# Shaping a minibinder for ATP synthase subunit delta

The target is subunit delta of ATP synthase from Gammaproteobacteria, part of the stalk that holds the enzyme's catalytic head in place. The site is a mostly helical surface, with a hydrophobic patch bordered by charged and polar side chains.

Target sequence: MADNASIARPYAKAVFDLAQESGSFESWSAALEHLAAISRDESFQTLVLDPRTNDSRVVELLADLSKDSLPEGGTNFVKLLVQNDRLGSLTDIGQQYEELVAKAKAIVNAEVITAIALTDDQKASLSSALETRLGMKVSLAQTIDASLVGGAVVKAGDMVIDGSAKGRIEKLTTTLMR

The starting binder has 65 residues in three helices: MKLTAKELAKLFKIIKGLMPDDYAAVKFRLMNAKNEEEAEKILEKYKEEFLEEFEEEIEEFLASQ

Predicted complex (target, then binder):
Amino acid sequence: MADNASIARPYAKAVFDLAQESGSFESWSAALEHLAAISRDESFQTLVLDPRTNDSRVVELLADLSKDSLPEGGTNFVKLLVQNDRLGSLTDIGQQYEELVAKAKAIVNAEVITAIALTDDQKASLSSALETRLGMKVSLAQTIDASLVGGAVVKAGDMVIDGSAKGRIEKLTTTLMR
Amino acid sequence: MKLTAKELAKLFKIIKGLMPDDYAAVKFRLMNAKNEEEAEKILEKYKEEFLEEFEEEIEEFLASQ
């Protein structure tokens, strides 16, 4: 049950959540890459395996080698990896973290087709609702089709919402927020 | 879903025993919490995610007790 990908996932997600909340994706990317490189170093591995080396010395060494690269919380992360004997998972943790970051930065192009141009407030509301539903950023493009009678069609990636029978954009926004 | 303090403690004992790396991840997030309110939000989020993700594992563990 505990394979390398399964072991790394909770650590990668925890770092991702912290980085997203603090706006620090890039500094955590650099820190994880740097820590992973240290963990693969032959001299470092020899030191960690020496029975005279305790956990606190390993933490101090990693902190010293990384002090210009560690974001807030980085020392706590190093402590936990050392305590749980998971330094060997650092490369996998970094890879899964970058996958999460790439998903979070994805932008979905959405097209909204209406009979009448949307106001700026209506565009903002629709964009926000789509972002909440899709979990991604949305770039909204408007297309006007006068043949639509009192309605809107929204296309975002593979998702299509045809609200033309129900009418106004307010109903589409309410549906997405539900 | 809100859990009592006893229920929450029991849940985290199960997590620690079954998924030590998931438990470590919760500890990391709590170590970086700025205050009690932020720590409570973190615990609630992990409680919801853990119950959703590991429901079968929790049920199997409890059935074996």

The target's patch includes Ala14, Val15, Leu18, Trp28, Phe77 and Leu80, with Tyr11, Asp17, Glu21 and Arg86 around it. The binder meets it mainly through helix 2. Every structure and verdict here comes from prediction, and no affinity has been measured. Each mutant is built on and compared with the best design so far, called the reference.

## The middle and start of helix 2

Phe28Leu/Met31Ile underperforms in silico. The binder's Phe28 touches the whole hydrophobic patch, whereas leucine no longer reaches target Ala14, Val15 or Trp28. Ile31 rests against target Asn76 as methionine does, but binder Asn32 loses its hydrogen bond to that residue. This mutant alone cannot tell us which swap is responsible.

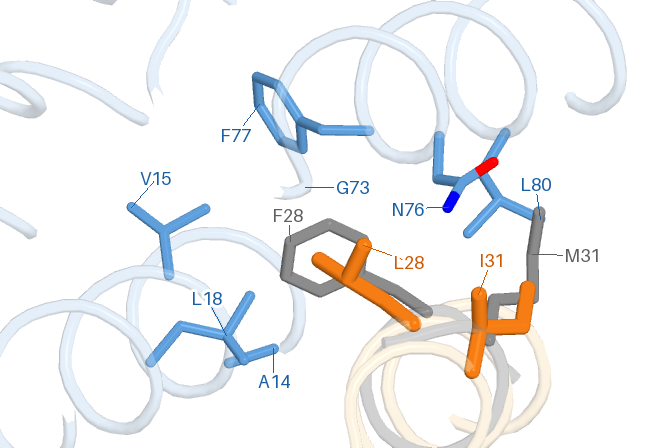
Phe28Leu/Met31Ile near target Leu18, Asn76, Phe77 and Leu80, with old side chains gray, new ones orange and target residues blue. Throughout, dashed lines are the polar contacts of just the one model drawn; a bond that most other predictions lack is treated as absent in the text.

Asp21Leu is strongly disfavored by the calculation. The binder's Asp21 lies against target Tyr11, hydrogen-bonds to it and forms a salt bridge with target Arg86. Leucine is similar in size but can make neither polar interaction, which probably explains why the mutant cannot be placed reliably on the target.

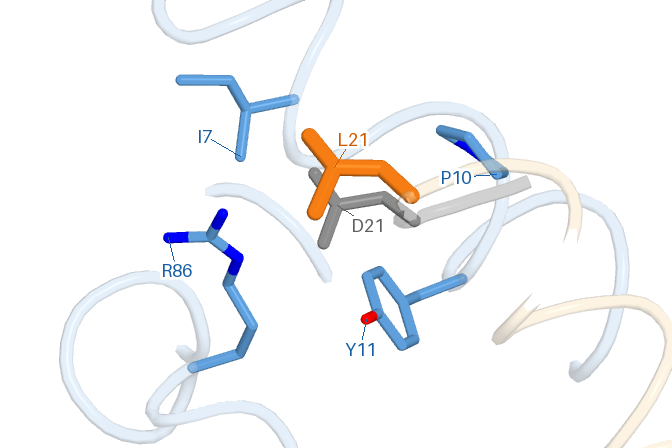
Asp21Leu beside target Tyr11 and Arg86.

## Helices 1 and 3

Leu18Ile/Phe61Tyr outperforms the reference in silico by a wide margin. Neither binder position, in helices 1 and 3 respectively, makes steady contact with the target before or after, so contacts do not explain the gain. The swaps may alter how the binder's helices fit together, though neither can be credited separately. Both are carried forward in the new reference.

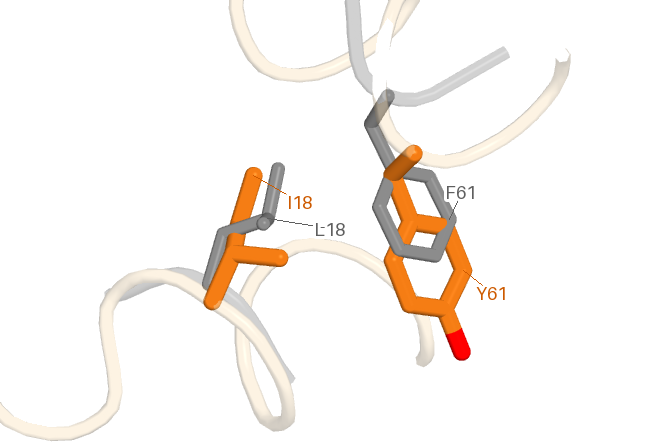
Leu18Ile/Phe61Tyr, with no target residue close enough to draw.

Glu53Asp leaves the prediction essentially unchanged. Glu53, in binder helix 3, only grazes target Arg9, and the shorter aspartate has no lasting contact. That glancing touch seems to contribute little, and the reference stays.

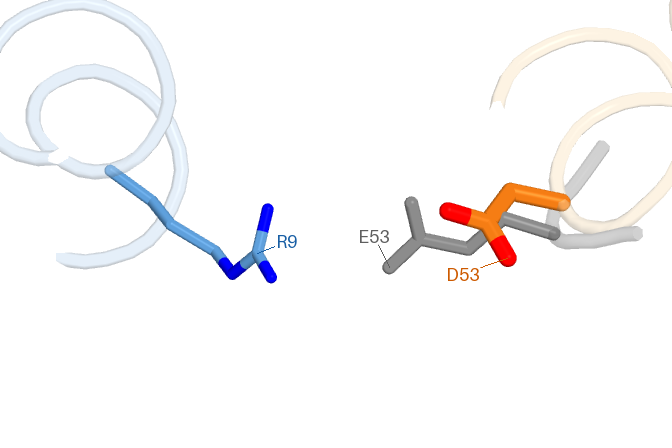
Glu53Asp near target Arg9.

Next door, Phe54Leu is expected to hurt. The binder's Phe54 also just brushes target Arg9, and leucine loses that contact. So faint an interaction is a poor explanation, and the aromatic ring may matter more for the binder's own packing.

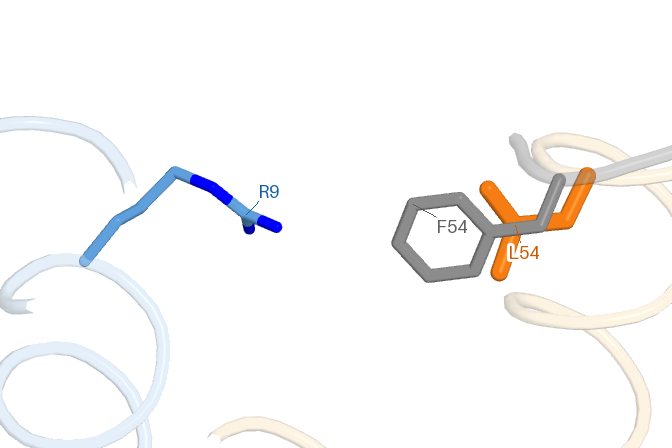
Phe54Leu near target Arg9.

The calculation disfavors Glu38His/Glu49Asp. In binder helix 3, Glu38 sits near the like-charged target Glu21, and histidine turns that repulsion into a hydrogen bond. Position 49 stays clear of the target, while binder Asp22 loses a salt bridge to target Arg9. Aspartate's weaker preference for helices could contribute, but the swaps are not separated. One attractive new bond does not guarantee a better design.

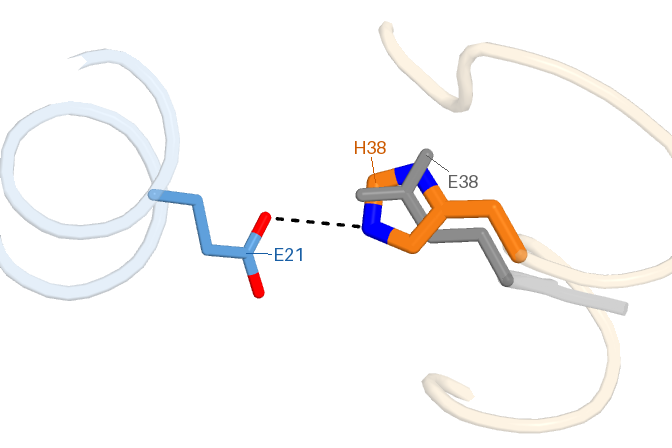
Glu38His beside target Glu21.

## The charged borders of the patch

Arg29Phe underperforms in silico. Arg29, in binder helix 2, lays its chain against target Ala14 and pairs its charge with target Glu21. Phenylalanine contacts target Ala14, Asp17 and Leu18 but gives up the salt bridge. Binder Lys27 gains a hydrogen bond to target Gln83, while Ala25, Phe28 and Asn32 each lose some packing. A neutral ring appears poorly suited to this acidic border.

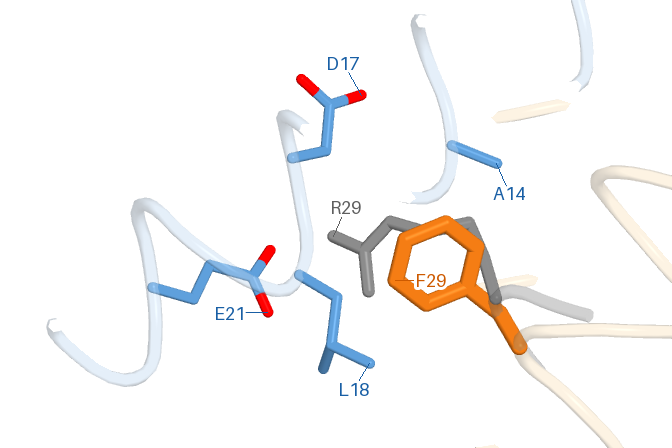
Arg29Phe among target Ala14, Asp17, Leu18 and Glu21.

Arg29Leu/Met31Gln is expected to hurt as well. Leu29 packs against target Ala14 and Leu18 without a charge to offer Glu21, and Gln31 hardly reaches target Asn76. A new hydrogen bond from binder Tyr46 to target Asp17 does not make up the difference. The result fits a preference for positive charge at 29, although either swap could be responsible.

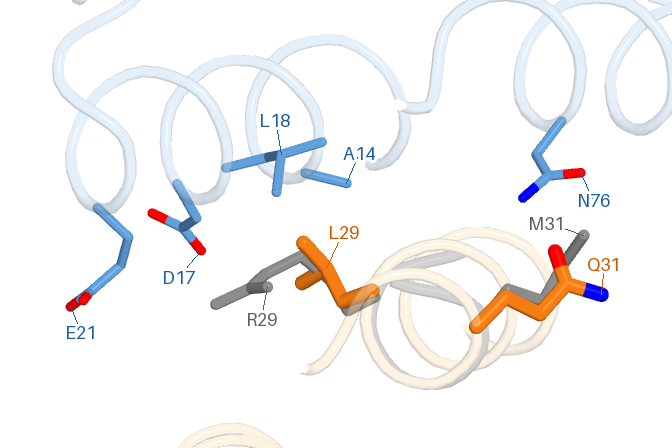
Arg29Leu/Met31Gln near target Ala14, Leu18, Glu21 and Asn76.

Asp21Arg/Arg29Ile falls far behind the reference in silico, and no dependable binding arrangement emerges. Binder position 21 now brings a positive charge to the spot beside target Arg86, and position 29 can no longer pair with target Glu21. Removing both salt bridges while inviting repulsion is a plausible cause, with each swap's share unknown.

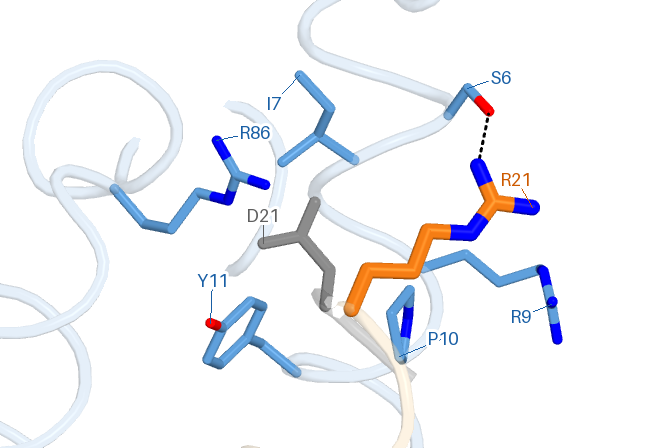
Asp21Arg near target Pro10, Tyr11 and Arg86.

Asp21Gln is disfavored by the calculation, though less severely than leucine at this position. Glutamine keeps the hydrogen bond to target Tyr11 and packs against target Ile7, Tyr11 and Arg86, but forms no salt bridge. Together, these mutants suggest that hydrogen bonding helps hold the binder in place and that negative charge adds something extra packing cannot replace.

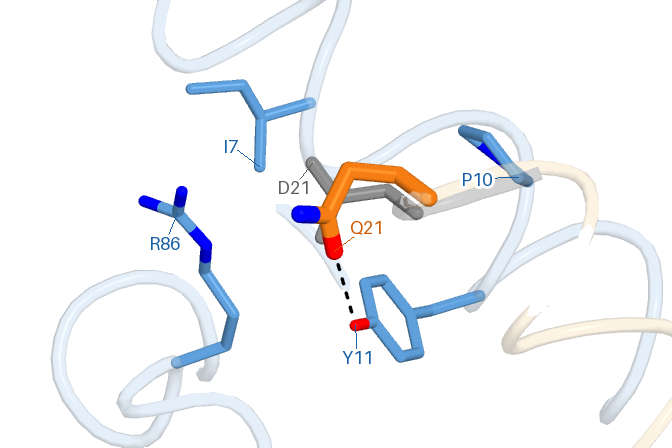
Asp21Gln among target Ile7, Pro10, Tyr11 and Arg86.

## The hydrophobic patch and the flank at Arg9

Phe28Gly/Glu49Tyr is expected to hurt badly, and the model finds no convincing placement for it. Glycine removes the binder side chain that covers the hydrophobic patch, and it also tends to loosen helices. Because Glu49 has no steady target contact to lose, Gly28 is the likelier cause, but it is not tested alone.

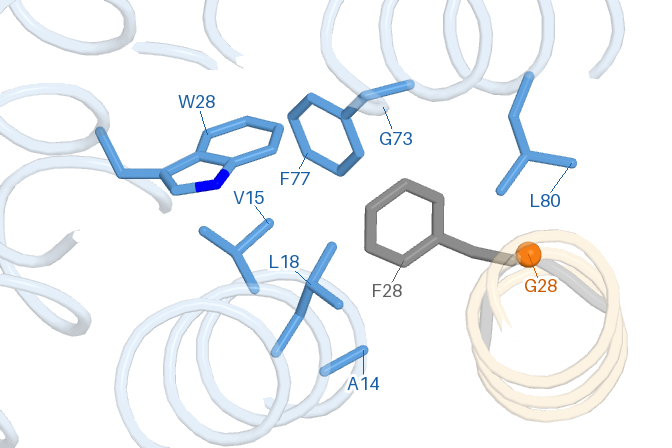
Phe28Gly laid onto the reference's pose, near target Ala14, Leu18, Trp28, Phe77 and Leu80.

Phe28Leu/Arg29Lys comes out about level with the reference. Leu28 lets go of target Ala14, Val15 and Trp28 but touches Leu18, Asn76, Phe77 and Leu80. Lys29 packs along target Ala14, Asp17 and Leu18, forming its salt bridge with Asp17 instead of Glu21. Some neighboring contacts disappear, including binder Asn32's hydrogen bond. The acidic border seems to accept either positive side chain, but with no gain the reference stands.

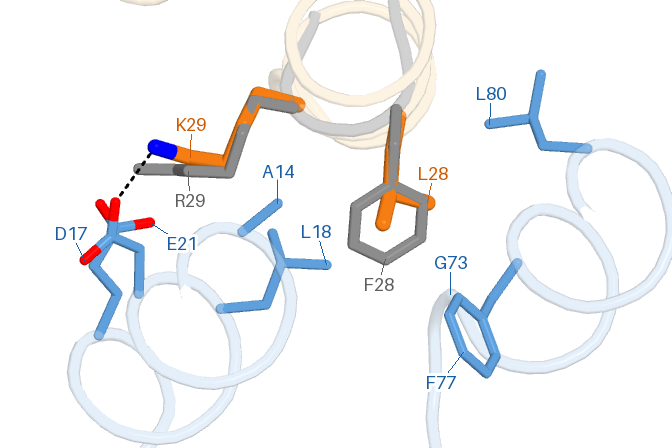
Phe28Leu/Arg29Lys near target Asp17, Leu18, Glu21, Phe77 and Leu80.

Glu53Asn makes no appreciable difference to the calculation. The binder loses both a negative charge and its light touch on target Arg9, suggesting that neither matters much here.

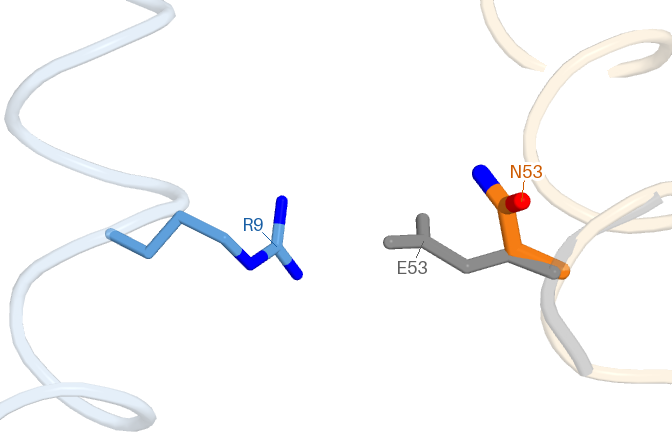
Glu53Asn near target Arg9.

On its own, Phe28Leu roughly ties with the reference in silico. Leucine again covers target Leu18, Asn76, Phe77 and Leu80. Binder Arg29 and Met31 gain packing on target Leu18 and Leu80 respectively, perhaps offsetting the smaller side chain, while binder Asp22 loses target Arg9 and Ala24 loses Leu80. An aromatic ring therefore looks optional. This casts suspicion on Met31Ile in the first mutant, although that mutant has a different parent.

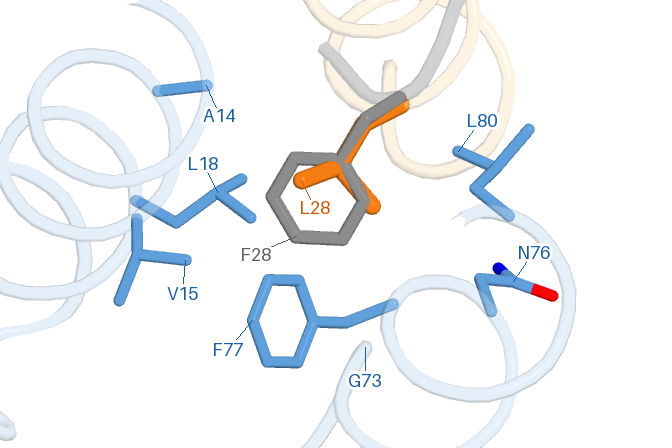
Phe28Leu against target Leu18, Asn76, Phe77 and Leu80.

With Glu53Gln, the prediction holds steady. Glutamine keeps glutamate's length and its marginal contact with target Arg9, but drops the charge. Binder position 53 appears indifferent among the polar side chains tried.

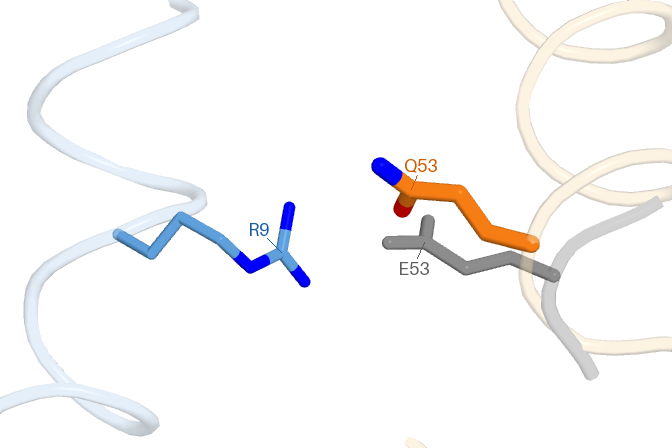
Glu53Gln near target Arg9.

The calculation heavily disfavors Phe28Leu/Glu38Pro. Leu28 makes the same contacts as in the single mutant, Pro38 has no steady partner on the target, and binder Lys34 gains a salt bridge to target Glu72. Since Phe28Leu alone is neutral on this reference, the drop points to proline, at least in this pairing. Lacking a backbone amide hydrogen, it may disturb the start of helix 3, outweighing any relief of repulsion from target Glu21.

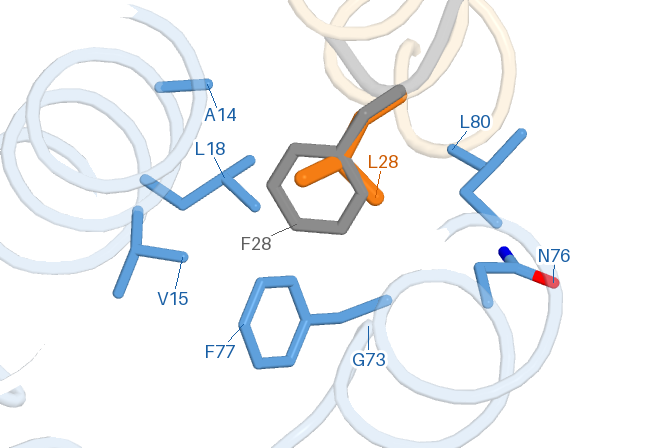
Phe28Leu near target Leu18, Asn76, Phe77 and Leu80.

## Helix 1 and the face toward Pro10

Gly17Lys is favored by the calculation and joins the reference. Neither glycine nor lysine at this position in binder helix 1 has steady contact with the target, so the benefit looks indirect. Lysine favors helices more than glycine does and may steady the structure leading into helix 2.

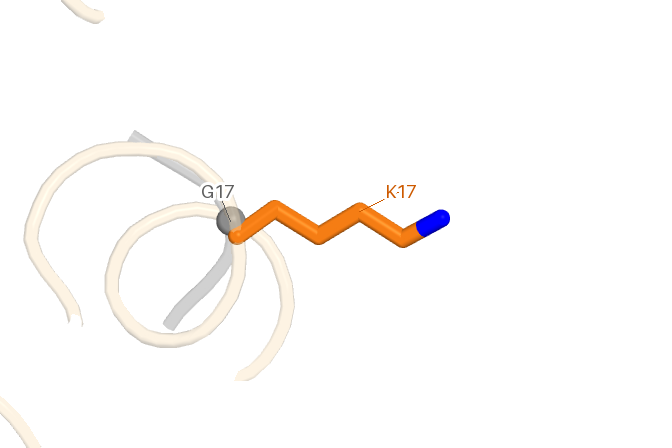
Gly17Lys, with no target residue close enough to draw.

Ala25Met underperforms in silico. Ala25, in binder helix 2, touches only target Pro10, while methionine also reaches Tyr11, Ala14, Phe77 and Leu80. Binder Pro20 gains a backbone hydrogen bond to target Asn84, but Ala24 loses target Tyr11, Lys27 loses Leu80, and Asn32 loses its bond to Asn76. The larger side chain probably makes its contacts by nudging the helix out of its seat.

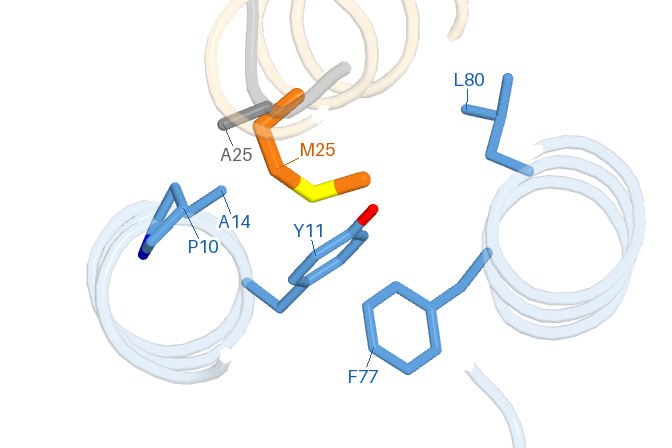
Ala25Met among target Pro10, Tyr11, Ala14, Phe77 and Leu80.

## What the target asks of a binder

The best design carries Gly17Lys/Leu18Ile/Phe61Tyr. It far outperforms the start in silico, with a confidently predicted interface, although none of its swaps makes steady contact with the target.

Final sequence: MKLTAKELAKLFKIIKKIMPDDYAAVKFRLMNAKNEEEAEKILEKYKEEFLEEFEEEIEEYLASQ

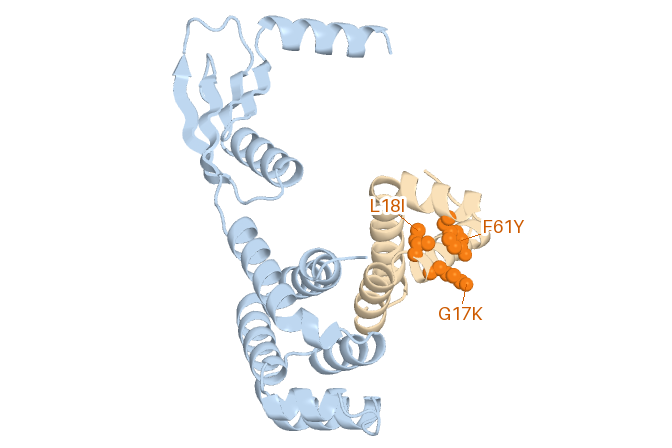
The final complex, with the target pale blue, the binder pale orange and side chains that differ from the start as orange spheres.

The predictions favor an interface carried by binder helix 2. Position 28 needs a substantial hydrophobic side chain over target Leu18, Phe77 and Leu80, with phenylalanine reaching furthest and leucine tolerated. Position 21 prefers aspartate, which serves both target Tyr11 and Arg86. Position 29 prefers a long, positive side chain facing target Asp17 and Glu21. Small alanine suits position 25, and the design retains Met31 and Asn32 against target Asn76.

The calculations argue against neutralizing positions 21 or 29, crowding 25, shrinking Phe54 or placing proline at 38, and glycine at 28 is suspect. Position 53 tolerates several polar residues. The predicted gains all come from outside the contact surface, so the helices supporting it deserve as much attention as the side chains that touch the target.